# Editing a minibinder against a Clostridium response regulator

The target is a response regulator transcription factor from Clostridium.

Target sequence: MRILIVEDDEASGMFLQKAFSKYGDCDITVDGMETLEAYLIALQEGMPYDLISLDIMIPKVNGVKVLNSIREMERKKRVKKNQRVKVMVITALSETQFVTDSLTEGYDIYIEKPVYKKDLEIAMKKLGLV

Starting binder: SIVLYREARRLYRTVKELGMNELAIELLEAFLERLKDIRDNPPKARQGSRSKFSRYPIAADNPEELREVAQENIEEVEELLAKAKEEMAQ

Predicted starting complex, target first:
Amino acid sequence: MRILIVEDDEASGMFLQKAFSKYGDCDITVDGMETLEAYLIALQEGMPYDLISLDIMIPKVNGVKVLNSIREMERKKRVKKNQRVKVMVITALSETQFVTDSLTEGYDIYIEKPVYKKDLEIAMKKLGLV
Amino acid sequence: SIVLYREARRLYRTVKELGMNELAIELLEAFLERLKDIRDNPPKARQGSRSKFSRYPIAADNPEELREVAQENIEEVEELLAKAKEEMAQ
Repeated sequence: MRILIVEDDEASGMFLQKAFSKYGDCDITVDGMETLEAYLIALQEGMPYDLISLDIMIPKVNGVKVLNSIREMERKKRVKKNQRVKVMVITALSETQFVTDSLTEGYDIYIEKPVYKKDLEIAMKKLGLV
Repeated sequence: SIVLYREARRLYRTVKELGMNELAIELLEAFLERLKDIRDNPPKARQGSRSKFSRYPIAADNPEELREVAQENIEEVEELLAKAKEEMAQ
């Protein structure tokens, strides 16, 4: 399993990397441009990500734009809904309404900060990744 | 460096071939912003970033050489961006 962790905060990124490491190989990106680059490179290598863990409040091409762009690329490639990359949105409580209003069907699950290992375990089961 | 520009150009072309011309331009603009930040605030540690995709081979041994390389890449990306925007206007 390949996991892309999108998080610009160093401590949060290290926590998520440690928590996800038991599921597979993790890559970390810190802005929207790097995230789209990582996603596209993985596709070109024939080793696409299975999960993207996305903090939507990242600099440059923001997380909402990143997710919408990935979903549009999948639609143009005729990727079926059950075969699309799983996207877990991680957001602060103050941003929850923004996420639900802006990304209504783009993500597969969301988690409010603070994030605990138990929350990630439950989410991974709900996504069907374990 | 040349590697940085080549990667941005390849990703731009990939997205453009999907018919997502606006996104392709946005990727170039974001890459240009990153190059300008490198020119103006050259990083001190090359492999110390959190991102594995920030494996830019910093081909320069000092800030002045890094600034010059970044500026060359900026100029190349700006030319590509201008051409991309002109094609979109047609």

Every structure described here, and every gain, loss or tie in binding, is a computational estimate rather than a measurement.

## Step 1: methionine 20 to glutamine, leucine 27 to aspartate

The binder's Met20, in a loop, rests against target Glu72, Met73 and Lys76, while Leu27, in helix 2, lies against target Leu36. With glutamine and aspartate in their places, the predicted outcome for binding is a large decline.

The variant has no reliably modelled position on the target. Putting a charge against a leucine is probably costly, but this step cannot separate the edits. The starting design remains the current lead.

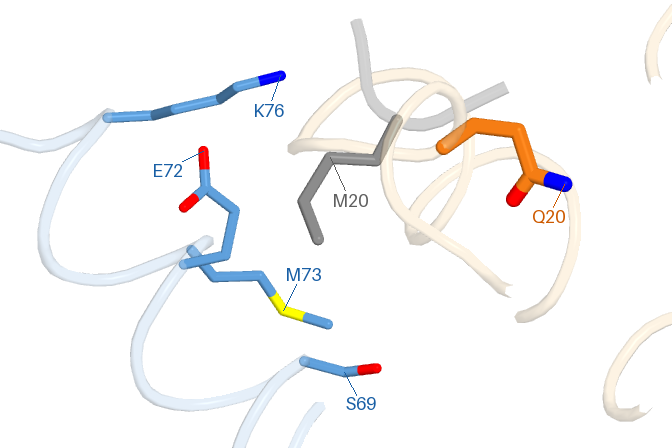
Methionine 20 to glutamine near target Ser69, Glu72, Met73 and Lys76, with the old side chain gray, the new one orange and target residues blue. Only one of the repeated predictions is pictured each time, with dashes for its possible hydrogen bonds; the text counts only contacts that most of the models share.

## Step 2: glutamate 7 to arginine, methionine 20 to glutamine, lysine 52 to valine, phenylalanine 53 to isoleucine

The binder's Glu7, in helix 1, has no stable partner, and Met20 sits as before. In a binder loop, Lys52 forms a salt bridge with target Asp27, and Phe53 touches Asp27, Thr29 and Ala38. Following these four edits, the binder is predicted to bind much more tightly.

Arg7 pairs with target Glu37, and Gln20 hydrogen-bonds to Ser69. Val52 lies against Asp27 and makes a backbone-to-backbone hydrogen bond with Ile28, while Ile53 settles against Glu34, Glu37 and Ala38. No single edit can claim the gain, though Gln20's presence here points to the binder's Asp27 as the trouble in step 1. All four edits enter the current lead.

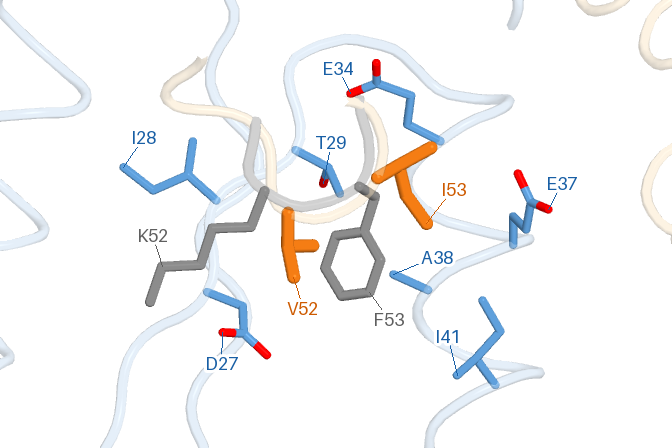
Phenylalanine 53 to isoleucine and lysine 52 to valine, with target Asp27, Ile28, Thr29, Glu34, Glu37, Ala38 and Ile41.

## Step 3: isoleucine 53 to phenylalanine

The binder's Ile53, against target Glu34, Glu37 and Ala38, reverts to phenylalanine. For this variant, predicted affinity declines.

The ring keeps those partners and also reaches Ile41, but the binder's Ser54 loses its hydrogen bond to target Glu34. The extra bulk may unsettle the loop. Isoleucine stays.

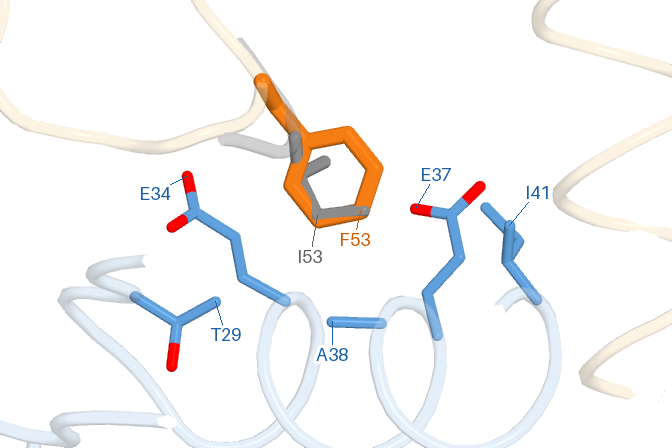
Isoleucine 53 to phenylalanine, with target Thr29, Glu34, Glu37, Ala38 and Ile41.

## Step 4: arginine 34 to glutamate

The binder's Arg34, in helix 2, leans on target Met33 and forms a salt bridge with Glu37. When it becomes glutamate, the computed outcome is a steep drop in binding.

The new side chain only grazes Met33 and Lys60, and the salt bridge is gone. Target Asp31, Glu34 and Glu37 make this neighbourhood acidic, so another negative charge is probably repelled. The edit is dropped.

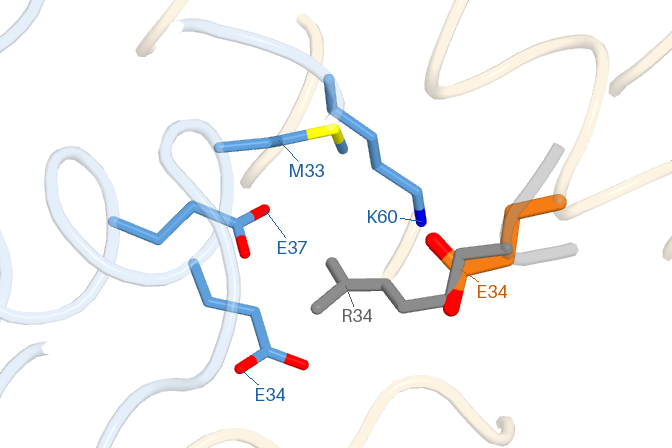
Arginine 34 to glutamate, with target Met33, Glu34, Glu37 and Lys60.

## Step 5: leucine 11 to alanine, leucine 18 to lysine

Both leucines belong to the binder's helix 1. Leu11 touches target Met33, Leu36 and Glu37, and Leu18 touches Glu72, Met73 and Lys76. Following the two edits, the binder is expected to bind far less tightly.

No dependable docking arrangement emerges. Alanine removes hydrophobic surface and lysine brings a positive charge toward target Lys76, so either or both could be responsible. Neither is kept.

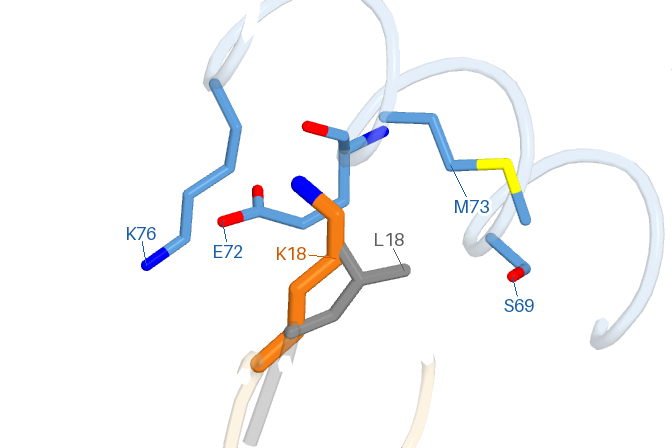
Leucine 18 to lysine, with the variant laid onto the earlier design's pose beside target Ser69, Glu72, Met73 and Lys76.

## Step 6: arginine 50 to glycine

The binder's Arg50, in a loop, hydrogen-bonds to the backbone of target Glu7 and Asp8 and touches Glu10. For the glycine variant, predicted affinity holds roughly steady.

Gly50 merely brushes target Ile28. The arginine's contacts apparently add little overall, perhaps because holding a long, flexible side chain still and shedding its water offsets what they gain. The current lead keeps Arg50.

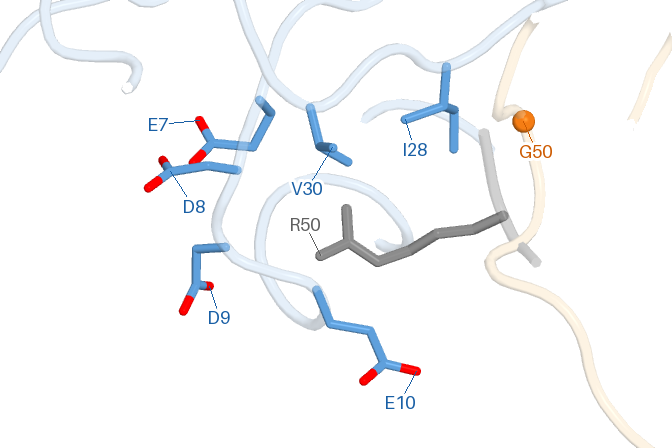
Arginine 50 to glycine, with target Glu7, Asp8, Asp9, Glu10, Ile28 and Val30.

## Step 7: glutamate 26 to arginine

The binder's Glu26, in helix 2, touches target Val61 and forms a salt bridge with Lys65. With arginine there, the predicted outcome for binding is a large decline.

Arg26 sits close to Lys65, which probably turns an attraction into a repulsion. The binder's Arg7 also loses its pairing with target Glu37, so the disturbance reaches helix 1. Glutamate stays.

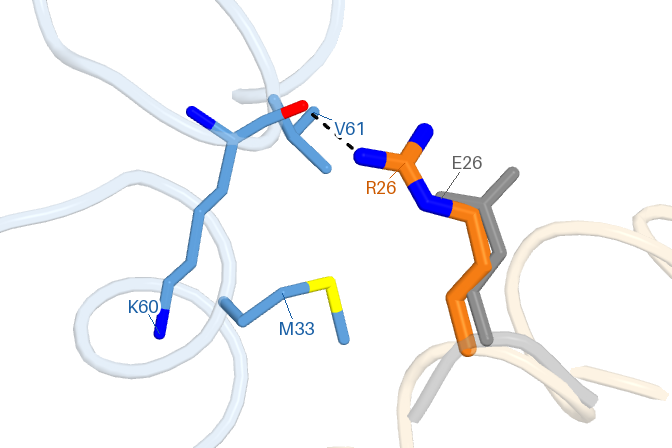
Glutamate 26 to arginine, with the old binder laid onto the new pose beside target Met33, Lys60 and Val61.

## Step 8: arginine 34 to lysine

The binder's Arg34 still touches target Met33 and pairs with Glu37. Following its replacement by lysine, the binder is predicted to bind more tightly.

Lys34 keeps the Met33 contact but makes its salt bridges with target Asp31 and Glu34, and the binder's Phe31 now reaches Glu37. Read alongside step 4, this suggests the site wants a positive charge, with the slimmer lysine fitting better. Lys34 joins the current lead.

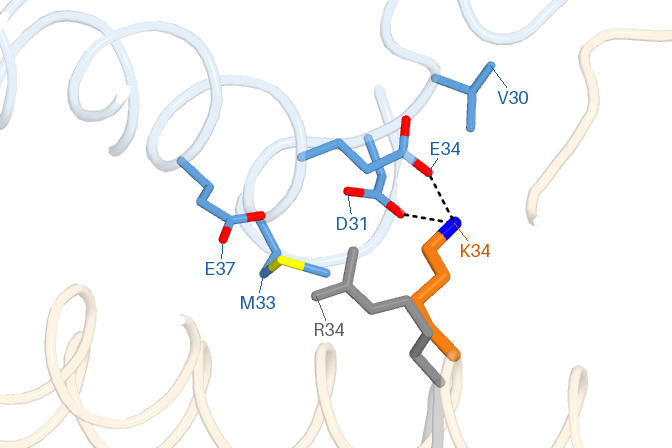
Arginine 34 to lysine, with target Val30, Asp31, Met33, Glu34 and Glu37.

## Step 9: threonine 14 to isoleucine

The binder's Thr14, in helix 1, lies against target Leu40 and Met73. For the isoleucine variant, computed affinity falls sharply.

Ile14 touches the same hydrophobic residues, so its own contacts do not explain the loss. The binder's Leu11 comes away from target Met33 and Glu37, hinting that the larger side chain nudges the helix out of place. Threonine stays.

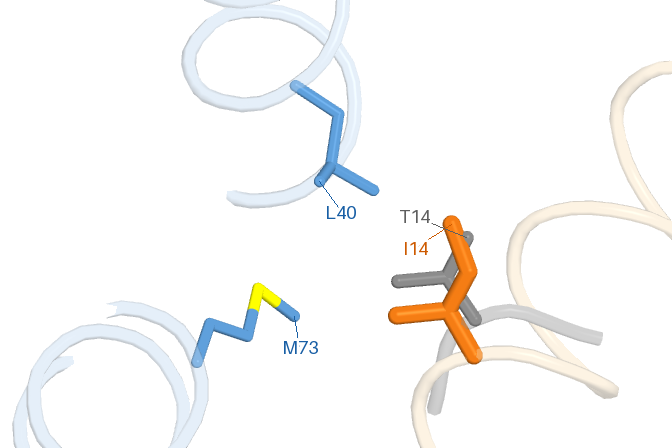
Threonine 14 to isoleucine, with target Leu40 and Met73.

## Step 10: arginine 55 to proline

The binder's Arg55, in a loop, only skims target Ile28, Thr29, Glu34 and Ala38. When it becomes proline, the modelled outcome for binding is a decline.

Pro55 makes no lasting contact with the target. With so little direct contact to lose, the cause may be proline's restriction of the backbone, or the removal of a positive charge near acidic residues. The edit is set aside.

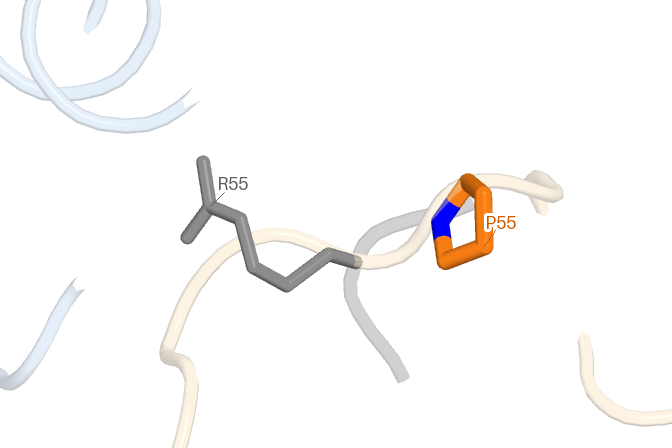
Arginine 55 to proline, with the old binder laid onto the new pose and no target residue close enough to be drawn.

## Step 11: leucine 18 to tyrosine, arginine 55 to tryptophan

The binder's Leu18 rests on target Glu72, Met73 and Lys76, while Arg55 makes only the glancing contacts just described. Following these two edits, the binder is expected to bind more tightly.

The binder shifts on the target. Tyr18 lies against Met73 and Lys77, with a backbone hydrogen bond to Lys76, and Trp55 covers Met33 and hydrogen-bonds to Glu34. Broad aromatic rings plausibly suit these methionines, though their separate contributions are unknown. Both enter the current lead.

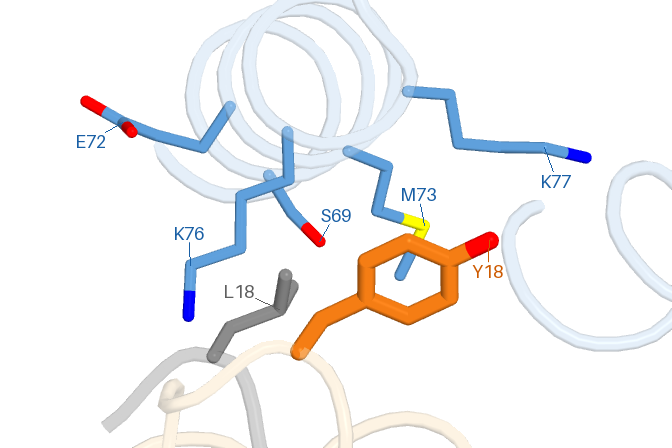
Leucine 18 to tyrosine, with target Ser69, Glu72, Met73, Lys76 and Lys77.

## Step 12: arginine 7 to methionine

The binder's Arg7 forms a salt bridge with target Glu37. For the methionine variant, predicted affinity declines.

Met7 still touches Glu37 but cannot pair with its charge. Since the other contacts persist, the salt bridge itself probably matters. Arginine stays.

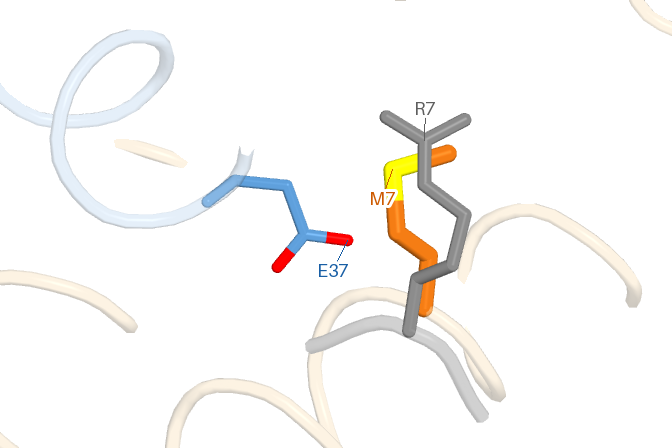
Arginine 7 to methionine, with target Glu37.

## Step 13: leucine 27 to alanine

The binder's Leu27 nestles among target Met33, Leu36 and Val61. With alanine in its place, the computed outcome is weaker binding.

Ala27 scarcely reaches Met33 and Val61. The binder's Leu11 and Leu23 pick up contacts with this hydrophobic patch, but apparently cannot make up for the missing bulk. Leucine stays.

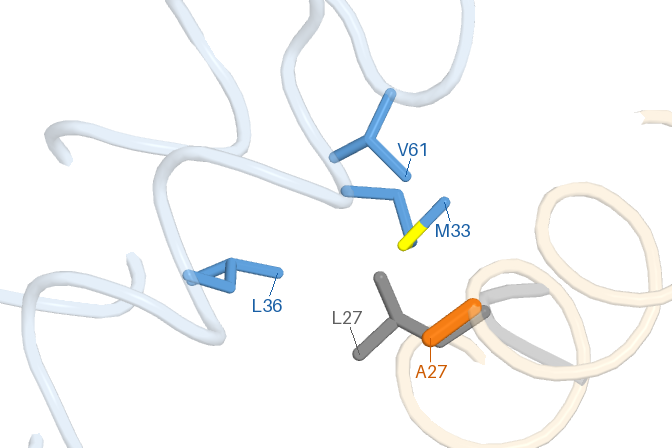
Leucine 27 to alanine, with target Met33, Leu36 and Val61.

## Step 14: leucine 11 to alanine, arginine 50 to lysine

The binder's Leu11 now touches target Glu37, while Arg50 bonds to the backbone of Glu7 and Asp8 and touches Glu10. Following both edits, the binder is predicted to bind less tightly.

Ala11 only brushes target Leu40, and Lys50 moves onto Met14. Because position 50 tolerated glycine in an earlier design, losing the leucine is the likelier cause, although that is not isolated here. Neither edit is kept.

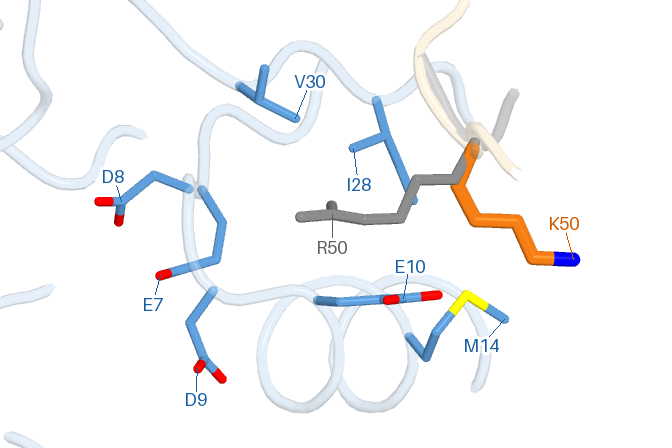
Arginine 50 to lysine, with target Glu7, Asp8, Asp9, Glu10, Met14, Ile28 and Val30.

## Step 15: leucine 11 to isoleucine, glutamate 17 to aspartate, arginine 50 to histidine, isoleucine 53 to leucine

The binder's Leu11 and Arg50 start as in the previous step. Glu17, in helix 1, has no regular partner, and Ile53 touches target Glu34, Glu37 and Ala38. For this four-edit variant, modelled affinity declines.

Ile11 adds target Leu36, and Asp17 grazes Lys76. His50 keeps a hydrogen bond to the Glu7 backbone and touches Glu10, Met14, Ile28 and Val30, while Leu53 loses Ala38. These mixed changes single out no cause, and the current lead stands.

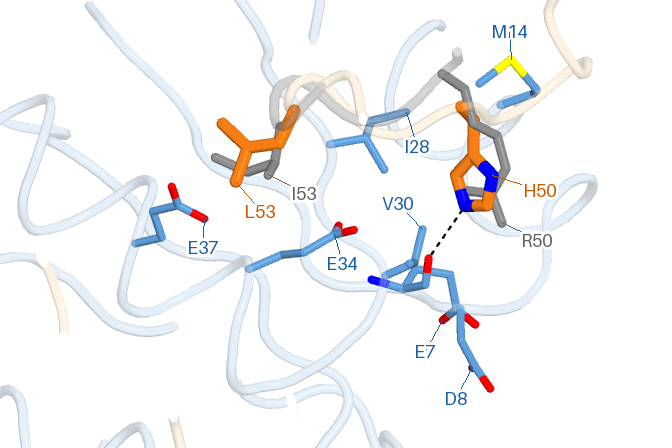
Arginine 50 to histidine and isoleucine 53 to leucine, with target Glu7, Asp8, Met14, Ile28, Val30, Glu34 and Glu37.

## Step 16: glutamate 33 to aspartate

The binder's Glu33, in helix 2, rests against target Lys60. When it is shortened to aspartate, the predicted outcome for binding is essentially no change.

Asp33 hardly reaches Lys60, suggesting that close contact matters little here, at least while the negative charge remains. Glutamate is retained.

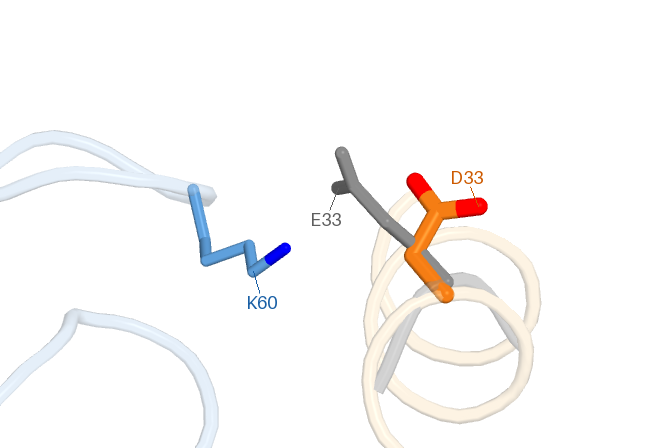
Glutamate 33 to aspartate, with target Lys60.

## The best design

The best design comes from step 11. It carries Arg7, Tyr18, Gln20, Lys34, Val52, Ile53 and Trp55, has a confidently modelled interface, and is predicted to bind far better than the starting design.

Final binder: SIVLYRRARRLYRTVKEYGQNELAIELLEAFLEKLKDIRDNPPKARQGSRSVISWYPIAADNPEELREVAQENIEEVEELLAKAKEEMAQ

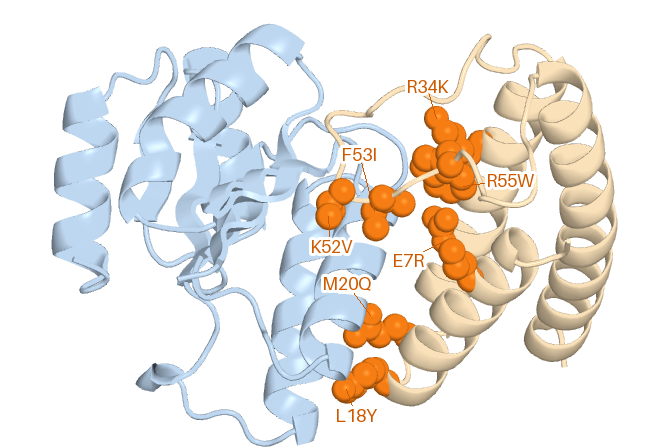
The whole final complex, with the target pale blue, the binder pale orange and side chains that differ from the start as orange spheres.

## What this target wants from a binder

The predictions favor hydrophobic bulk against the target's Met33, Leu36 and Val61, supplied by binder Leu27, and probably a leucine at binder position 11. Fit matters as much as size: threonine is preferred to isoleucine at 14, and isoleucine to phenylalanine at 53.

They also favor matching charges. Binder position 7 should offer arginine to target Glu37, and position 26 an acid to Lys65. Position 34 does best with lysine near the target's acidic patch, although its salt bridges do not persist in the final model.

Binder Tyr18 and Trp55 are favored as a pair, against target Met73 and Met33 respectively. Gln20 at target Ser69 and Val52 along the Asp27–Ile28 strand are supported only as part of a group. Binder positions 33 and 50 look more forgiving, accepting aspartate and glycine respectively.

The predictions argue against reversing the binder's charge at 26 or 34, removing it at 7, shrinking or probably charging Leu27, and placing proline at 55.